Scientist: How does a nanobody grip a site that mixes arginines and lysines with exposed phenylalanines, an aspartate and open backbone groups? The target is an ADF-H domain-containing protein from Agaricomycetes.

Its sequence is: MSRTVDIPQELKTALRKFRFARRDAGHAALVVKINKQKLIMEEVEQYDDISIEDLAEELPENSPRYVLLSYELIHSDGRKSFPLVLLNWAPTSSEMGLLTLHASALIDFQNTADVSKVIEVRDGAEGLTKESIDQKLLHG

The starting nanobody, numbered sequentially rather than by an antibody scheme, is: QLQLVESGGGLVQAGGSLRLSCTASGSIGGAGWFRQGPGKEREFVAVITSNGGSTYYVDSVKGRFTISRDNAKNTLYLQMNSLKSEDTAVYYCAADTYDNQDTGYWGKGTRVTVSS

Predicted structure:
Amino acid sequence: MSRTVDIPQELKTALRKFRFARRDAGHAALVVKINKQKLIMEEVEQYDDISIEDLAEELPENSPRYVLLSYELIHSDGRKSFPLVLLNWAPTSSEMGLLTLHASALIDFQNTADVSKVIEVRDGAEGLTKESIDQKLLHG
Amino acid sequence: QLQLVESGGGLVQAGGSLRLSCTASGSIGGAGWFRQGPGKEREFVAVITSNGGSTYYVDSVKGRFTISRDNAKNTLYLQMNSLKSEDTAVYYCAADTYDNQDTGYWGKGTRVTVSS
Repeated sequence: MSRTVDIPQELKTALRKFRFARRDAGHAALVVKINKQKLIMEEVEQYDDISIEDLAEELPENSPRYVLLSYELIHSDGRKSFPLVLLNWAPTSSEMGLLTLHASALIDFQNTADVSKVIEVRDGAEGLTKESIDQKLLHG
Repeated sequence: QLQLVESGGGLVQAGGSLRLSCTASGSIGGAGWFRQGPGKEREFVAVITSNGGSTYYVDSVKGRFTISRDNAKNTLYLQMNSLKSEDTAVYYCAADTYDNQDTGYWGKGTRVTVSS
């Protein structure tokens, strides 16, 4: 019988509030983990203004996270936009049981958060940079 | 840029109904209704996912309010039934763009006053 990870109502509420917060500057992030013992998703932290470099330092080297990111994208004409992105933080040094559980629940999290763009981050903090996100969002 | 315009607010007696509309200048992704009562912070009321498959409501309006969308008209709706004085607020719609989920777009609001 396959194991199912629950997304509690309070986390669903937090995801909705994050998605629709007013954004006029900076990056924001909501970090979610799976509690393996309880088989539930839990909010770890919410950042209202954080650089991508600082976010990368806050994320664990050996444990996966779902990171809902409001990214401040500055276009070549100077216009700002705030695309919503799911960072699939899954360092290869993570415990295999955690990685398996994380992968099995990714689609459910993505659908619940209503986010279409996913960026895979497997190489830890070195793989999460402003430049790498810009490249994927600007097709460059 | 996405422009959002709410309509349908007004004065209504407790127990009555109103239907709010939010018309967007282009295709919308995820969307929702929020409200701000006198002296209160803006609060979540209802959201609907990009594909319309899921809806979520704050507990105080469950069973009384229904969010829906008509993607062909780029319009979001909030049907409000069994209105209470506590529902008095300015109601705002919010949405992201359909193609890039570019967030941060809000209407200017429509006032709803529920008299007892």

Colleague: It has to cover nonpolar surface while satisfying the polar groups it buries. All structures and binding outcomes here are predictions, not measurements.

Scientist: What does Asn100Trp do, in the binder's CDR3 loop?

Colleague: Predicted affinity falls. Asn100 only grazes target Pro83 and Leu84, and with tryptophan there is no reliably modelled complex. The large ring may be hard to accommodate.

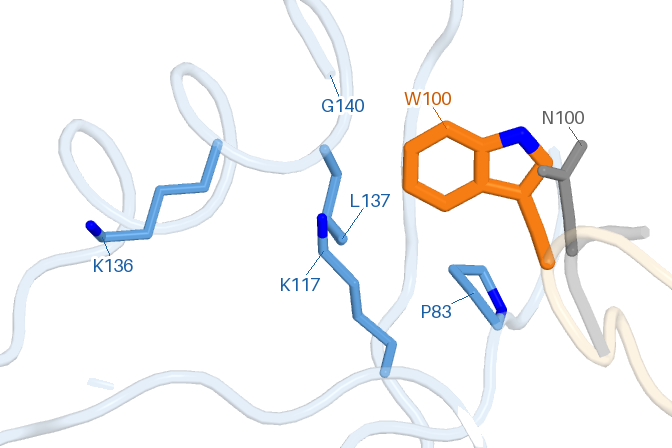
Asn100Trp near target Pro83, Lys117 and Leu137, with the old side chain gray, the new one orange and target residues blue. Only one of the repeated predictions is pictured each time, with dashes for its possible hydrogen bonds; the description keeps to bonds found in a majority of the models.

Scientist: And Gly30Tyr, in CDR1?

Colleague: It is predicted to be harmless, without displacing the starting design. Tyrosine rests on target Arg19, Phe20 and Asp114, which glycine hardly reaches. However, binder Tyr56 and Trp106 lose their packing on target Arg16 and Arg22, so gains and losses may cancel.

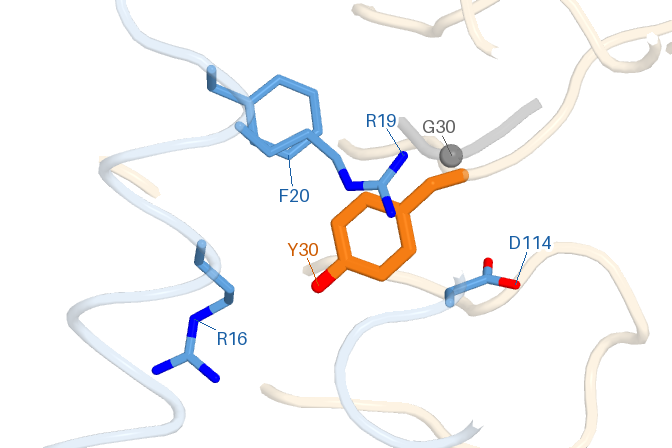
Gly30Tyr beside target Arg19, Phe20 and Asp114.

Scientist: What about Asn100Pro?

Colleague: That mutant is a far poorer predicted binder. Asparagine's light contact with target Pro83 and Leu84 gives way to an uncertain binding mode. Proline restricts the backbone, which could misalign neighboring binder Gln101.

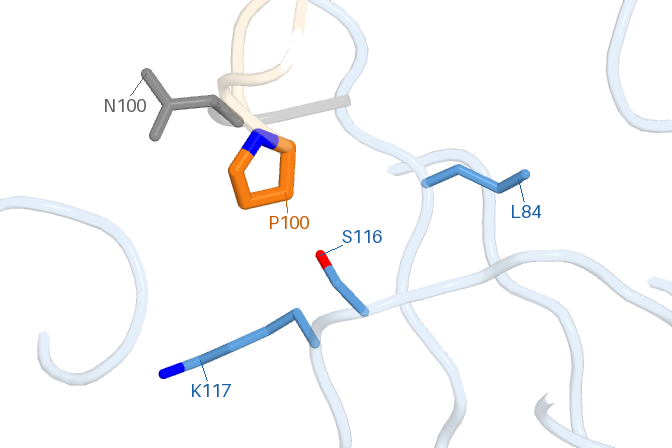
Asn100Pro near target Leu84, Ser116 and Lys117.

Scientist: Further along CDR3, how does Asp102Met fare?

Colleague: It underperforms badly in silico. Aspartate lies against target Ser81 and hydrogen-bonds to the Phe82 backbone, whereas methionine yields no dependable complex. The position probably needs a polar group.

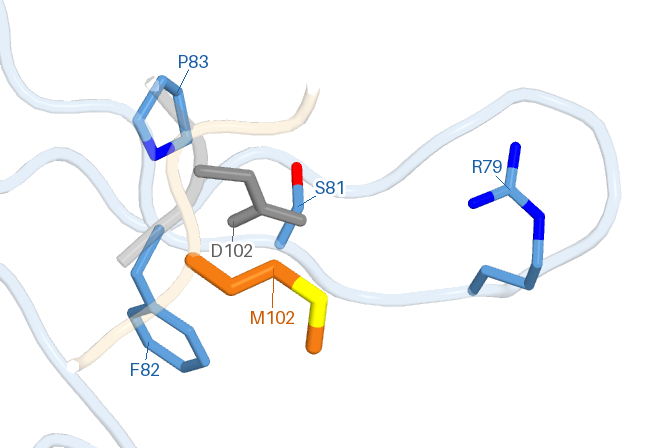
Asp102Met with target Arg79, Ser81, Phe82 and Pro83.

Scientist: And Asp102Glu?

Colleague: Predicted affinity rises, making this the current lead. Glutamate trades the bond to the target's Phe82 backbone for one to Ser81, and touches Pro83 as well. It keeps the charge, and its extra reach seems useful in this setting.

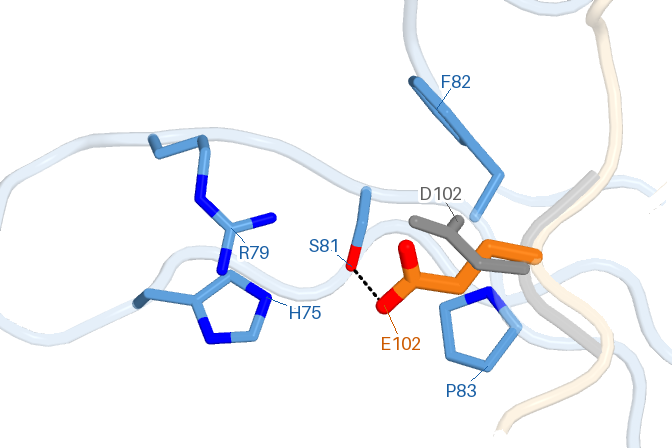
Asp102Glu with target Ser81, Phe82 and Pro83.

Scientist: What happens with Gln101Val, next door?

Colleague: Predicted affinity falls steeply. Gln101 pairs its backbone with that of target Leu84, lies against Val115, and hydrogen-bonds to Ser116 and the backbones of Asp114 and Ser116. The mutant cannot be placed with confidence, plausibly because valine's short side chain offers no hydrogen bonds.

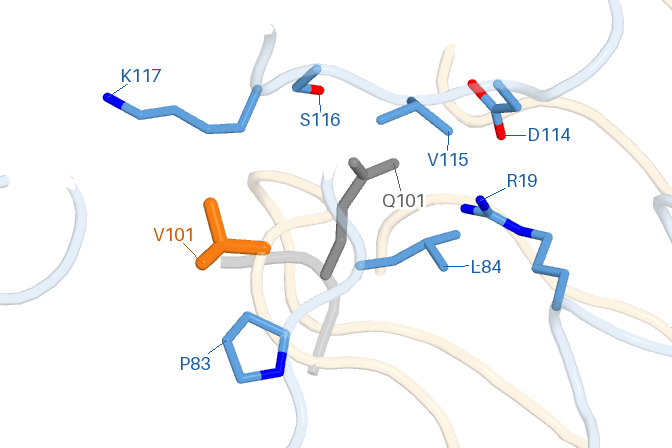
Gln101Val among target Leu84, Asp114, Val115 and Ser116.

Scientist: How about Tyr56Gln, at the edge of CDR2?

Colleague: It outperforms the current lead in silico and is kept alongside Glu102. Tyrosine only brushes target Arg16 at this stage, and glutamine brushes Gln9, Lys12 and Arg16. Such faint contacts don't explain the gain.

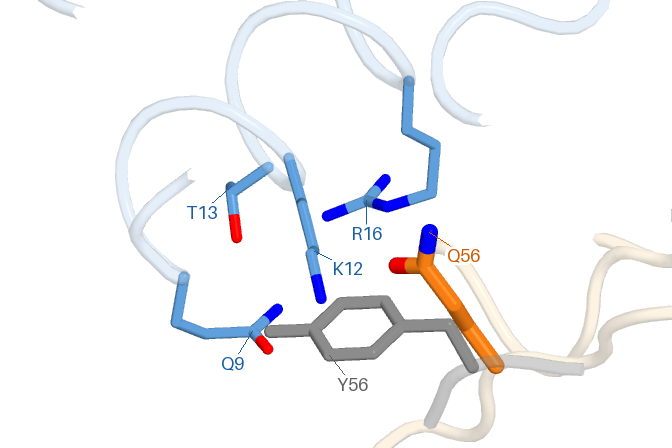
Tyr56Gln facing target Gln9, Lys12 and Arg16.

Scientist: And Tyr105Trp, at the end of CDR3?

Colleague: The change is predicted to be harmful. Neither ring holds a steady contact with the target, so the interface offers no clear reason.

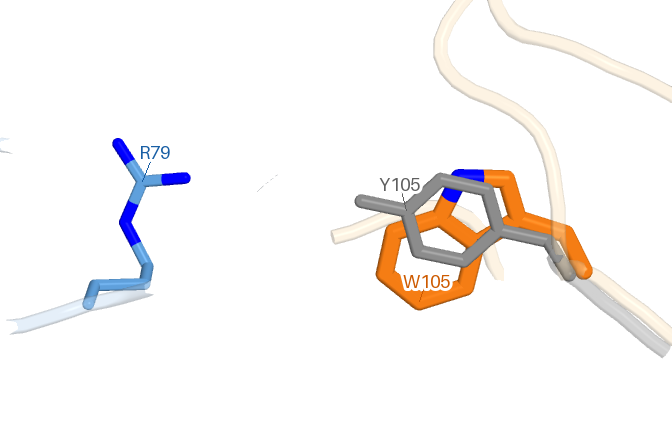
Tyr105Trp with target Arg79.

Scientist: What does Gln101Met give?

Colleague: A far poorer predicted binder, with no trustworthy complex. Methionine is about as long as glutamine but lacks the amide that bonds to target Asp114 and Ser116. Taken with valine, this suggests that length cannot substitute for hydrogen bonding.

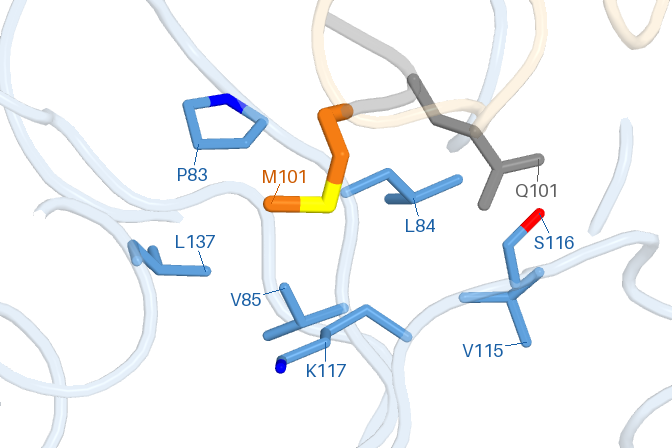
Gln101Met among target Leu84, Val115 and Ser116.

Scientist: What about Thr103Ser, also in CDR3?

Colleague: Predicted affinity is much lower. Serine keeps threonine's hydrogen bonds to the target's Phe82 backbone and its contact with Leu84, and binder Gln56 even gains a bond to target Arg16. The contacts don't account for the loss, though the missing methyl might help shape the loop.

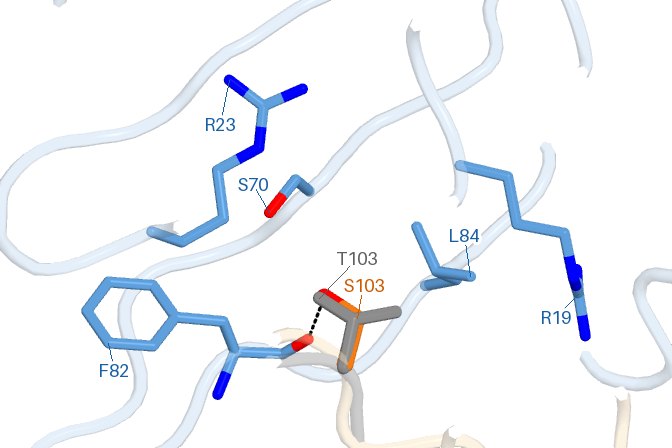
Thr103Ser beside target Phe82 and Leu84.

Scientist: And Thr103Gln?

Colleague: This is a better predicted binder, and it becomes the current lead. Glutamine retains the backbone pairing with target Phe82 and lies against Arg23, Phe82 and Leu84. It adds hydrogen bonds to target Arg23, Ser70 and the backbones of Phe18 and Arg19, while binder Asn100 gains one to target Lys117. The longer side chain apparently finds polar partners beyond the reach of threonine or serine.

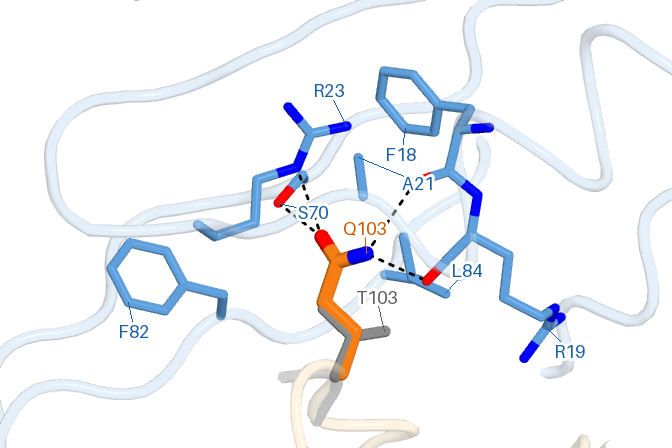
Thr103Gln among target Phe18, Arg19, Arg23, Ser70 and Phe82.

Scientist: How does Gly32Phe do, just after CDR1?

Colleague: It is predicted to be very harmful. Glycine skims target Phe20, and the mutant has no convincing bound arrangement. There is probably too little room for another ring.

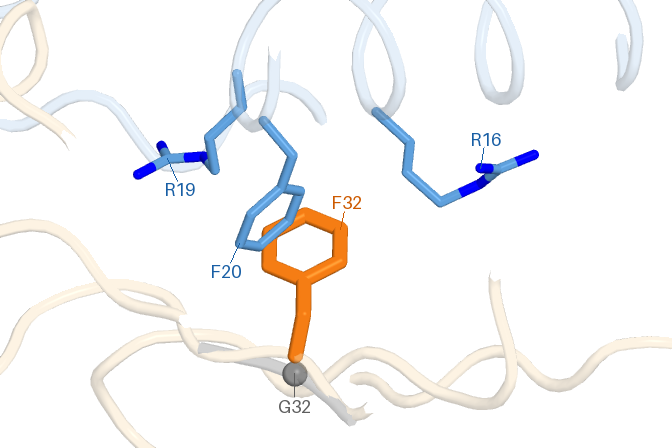
Gly32Phe laid onto the earlier design's pose, with target Arg16, Arg19 and Phe20.

Scientist: And Gly30Val?

Colleague: Predicted affinity is lower. Valine makes firmer contact than glycine with target Arg19 and Asp114, but hydrogen bonds vanish between binder Ser50 and target Asp114, and between binder Asn100 and target Lys117. Since tyrosine is tolerated in the starting design, branching near the backbone may matter more than size.

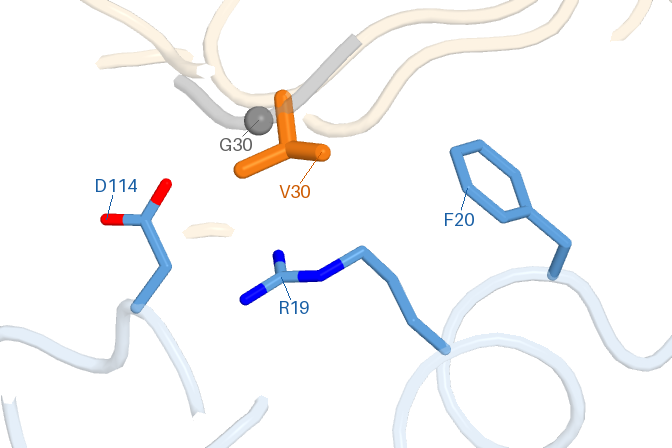
Gly30Val beside target Arg19, Phe20 and Asp114.

Scientist: What about Ala94Leu, at the base of CDR3?

Colleague: It underperforms by a wide margin in silico. Both side chains meet target Phe20, but with leucine binder Arg42 sits near the like-charged target Arg22, and binder Asn100 loses its bond to target Lys117. The added bulk may shift the whole nanobody.

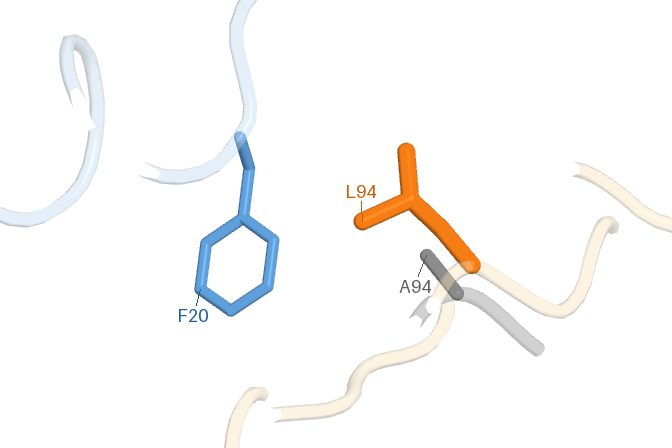
Ala94Leu against target Phe20.

Scientist: What does the reversal Glu102Asp do now?

Colleague: Predicted affinity is about unchanged, and the current lead keeps glutamate. Aspartate still touches target Ser81 but gives up the hydrogen bond to it and the Pro83 contact. Glutamate's earlier advantage may matter less with binder Gln56 and Gln103 present.

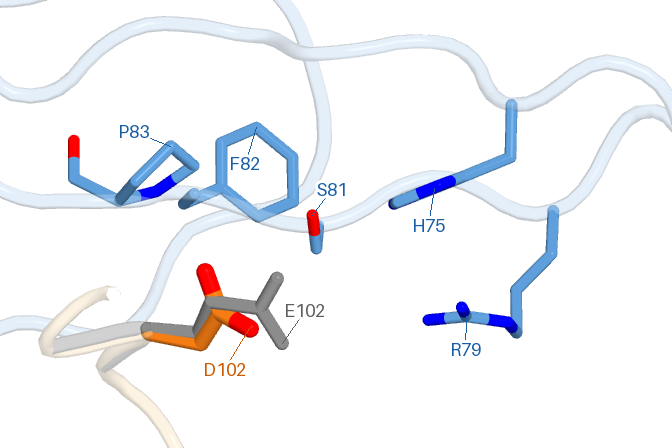
Glu102Asp with target Ser81, Phe82 and Pro83.

Scientist: And Thr49Leu, in CDR2?

Colleague: The mutant is a poorer predicted binder. Leucine keeps the contact with target Asp114 and reaches Arg16, while binder Asn51 gains bonds to target Asn111 and Asp114. But binder Phe44 leaves target Arg16, binder Asn100 releases target Lys117, and binder Arg42 approaches target Arg22. Those costs seem to outweigh the gains.

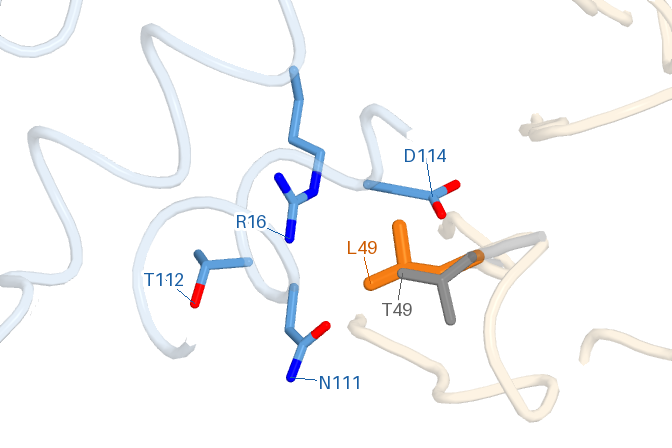
Thr49Leu near target Arg16, Asn111 and Asp114.

Scientist: Which design comes out best overall?

Colleague: The one carrying Tyr56Gln, Asp102Glu and Thr103Gln. Its predicted affinity is far higher than the starting design's, and its interface is confidently modelled.

Its sequence is: QLQLVESGGGLVQAGGSLRLSCTASGSIGGAGWFRQGPGKEREFVAVITSNGGSTQYVDSVKGRFTISRDNAKNTLYLQMNSLKSEDTAVYYCAADTYDNQEQGYWGKGTRVTVSS

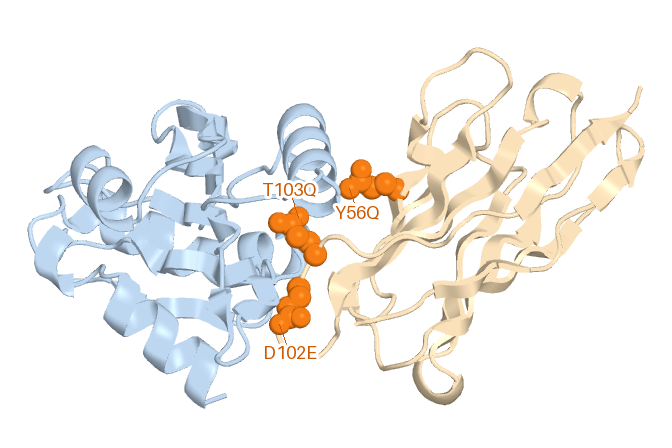
The final complex, with the target pale blue, the binder pale orange and the side chains changed by Tyr56Gln, Asp102Glu and Thr103Gln as orange spheres.

Scientist: So what does this target want from a binder?

Colleague: The predictions favor a polar CDR3 that pairs its backbone with target Phe82 and Leu84. On the binder, that means glutamines at 101 and 103 to reach the target's backbone groups, an acid at 102 beside target Ser81, and asparagine at 100 toward target Lys117. Glutamine is also preferred to tyrosine at 56, for unclear reasons.

Around that loop, binder Phe34, Val47 and Ala94 cover target Phe20, and binder Phe44 and Val47 meet target Arg16. Binder Asp96 forms a salt bridge with target Arg19, while binder Thr49 and Ser50 hold target Asp114.

The predictions disfavor nonpolar replacements at binder positions 100 to 102, serine at 103, valine at 30, and extra bulk at 32, 49, 94 or 105. Added packing appears to be a poor trade when it costs an existing hydrogen bond.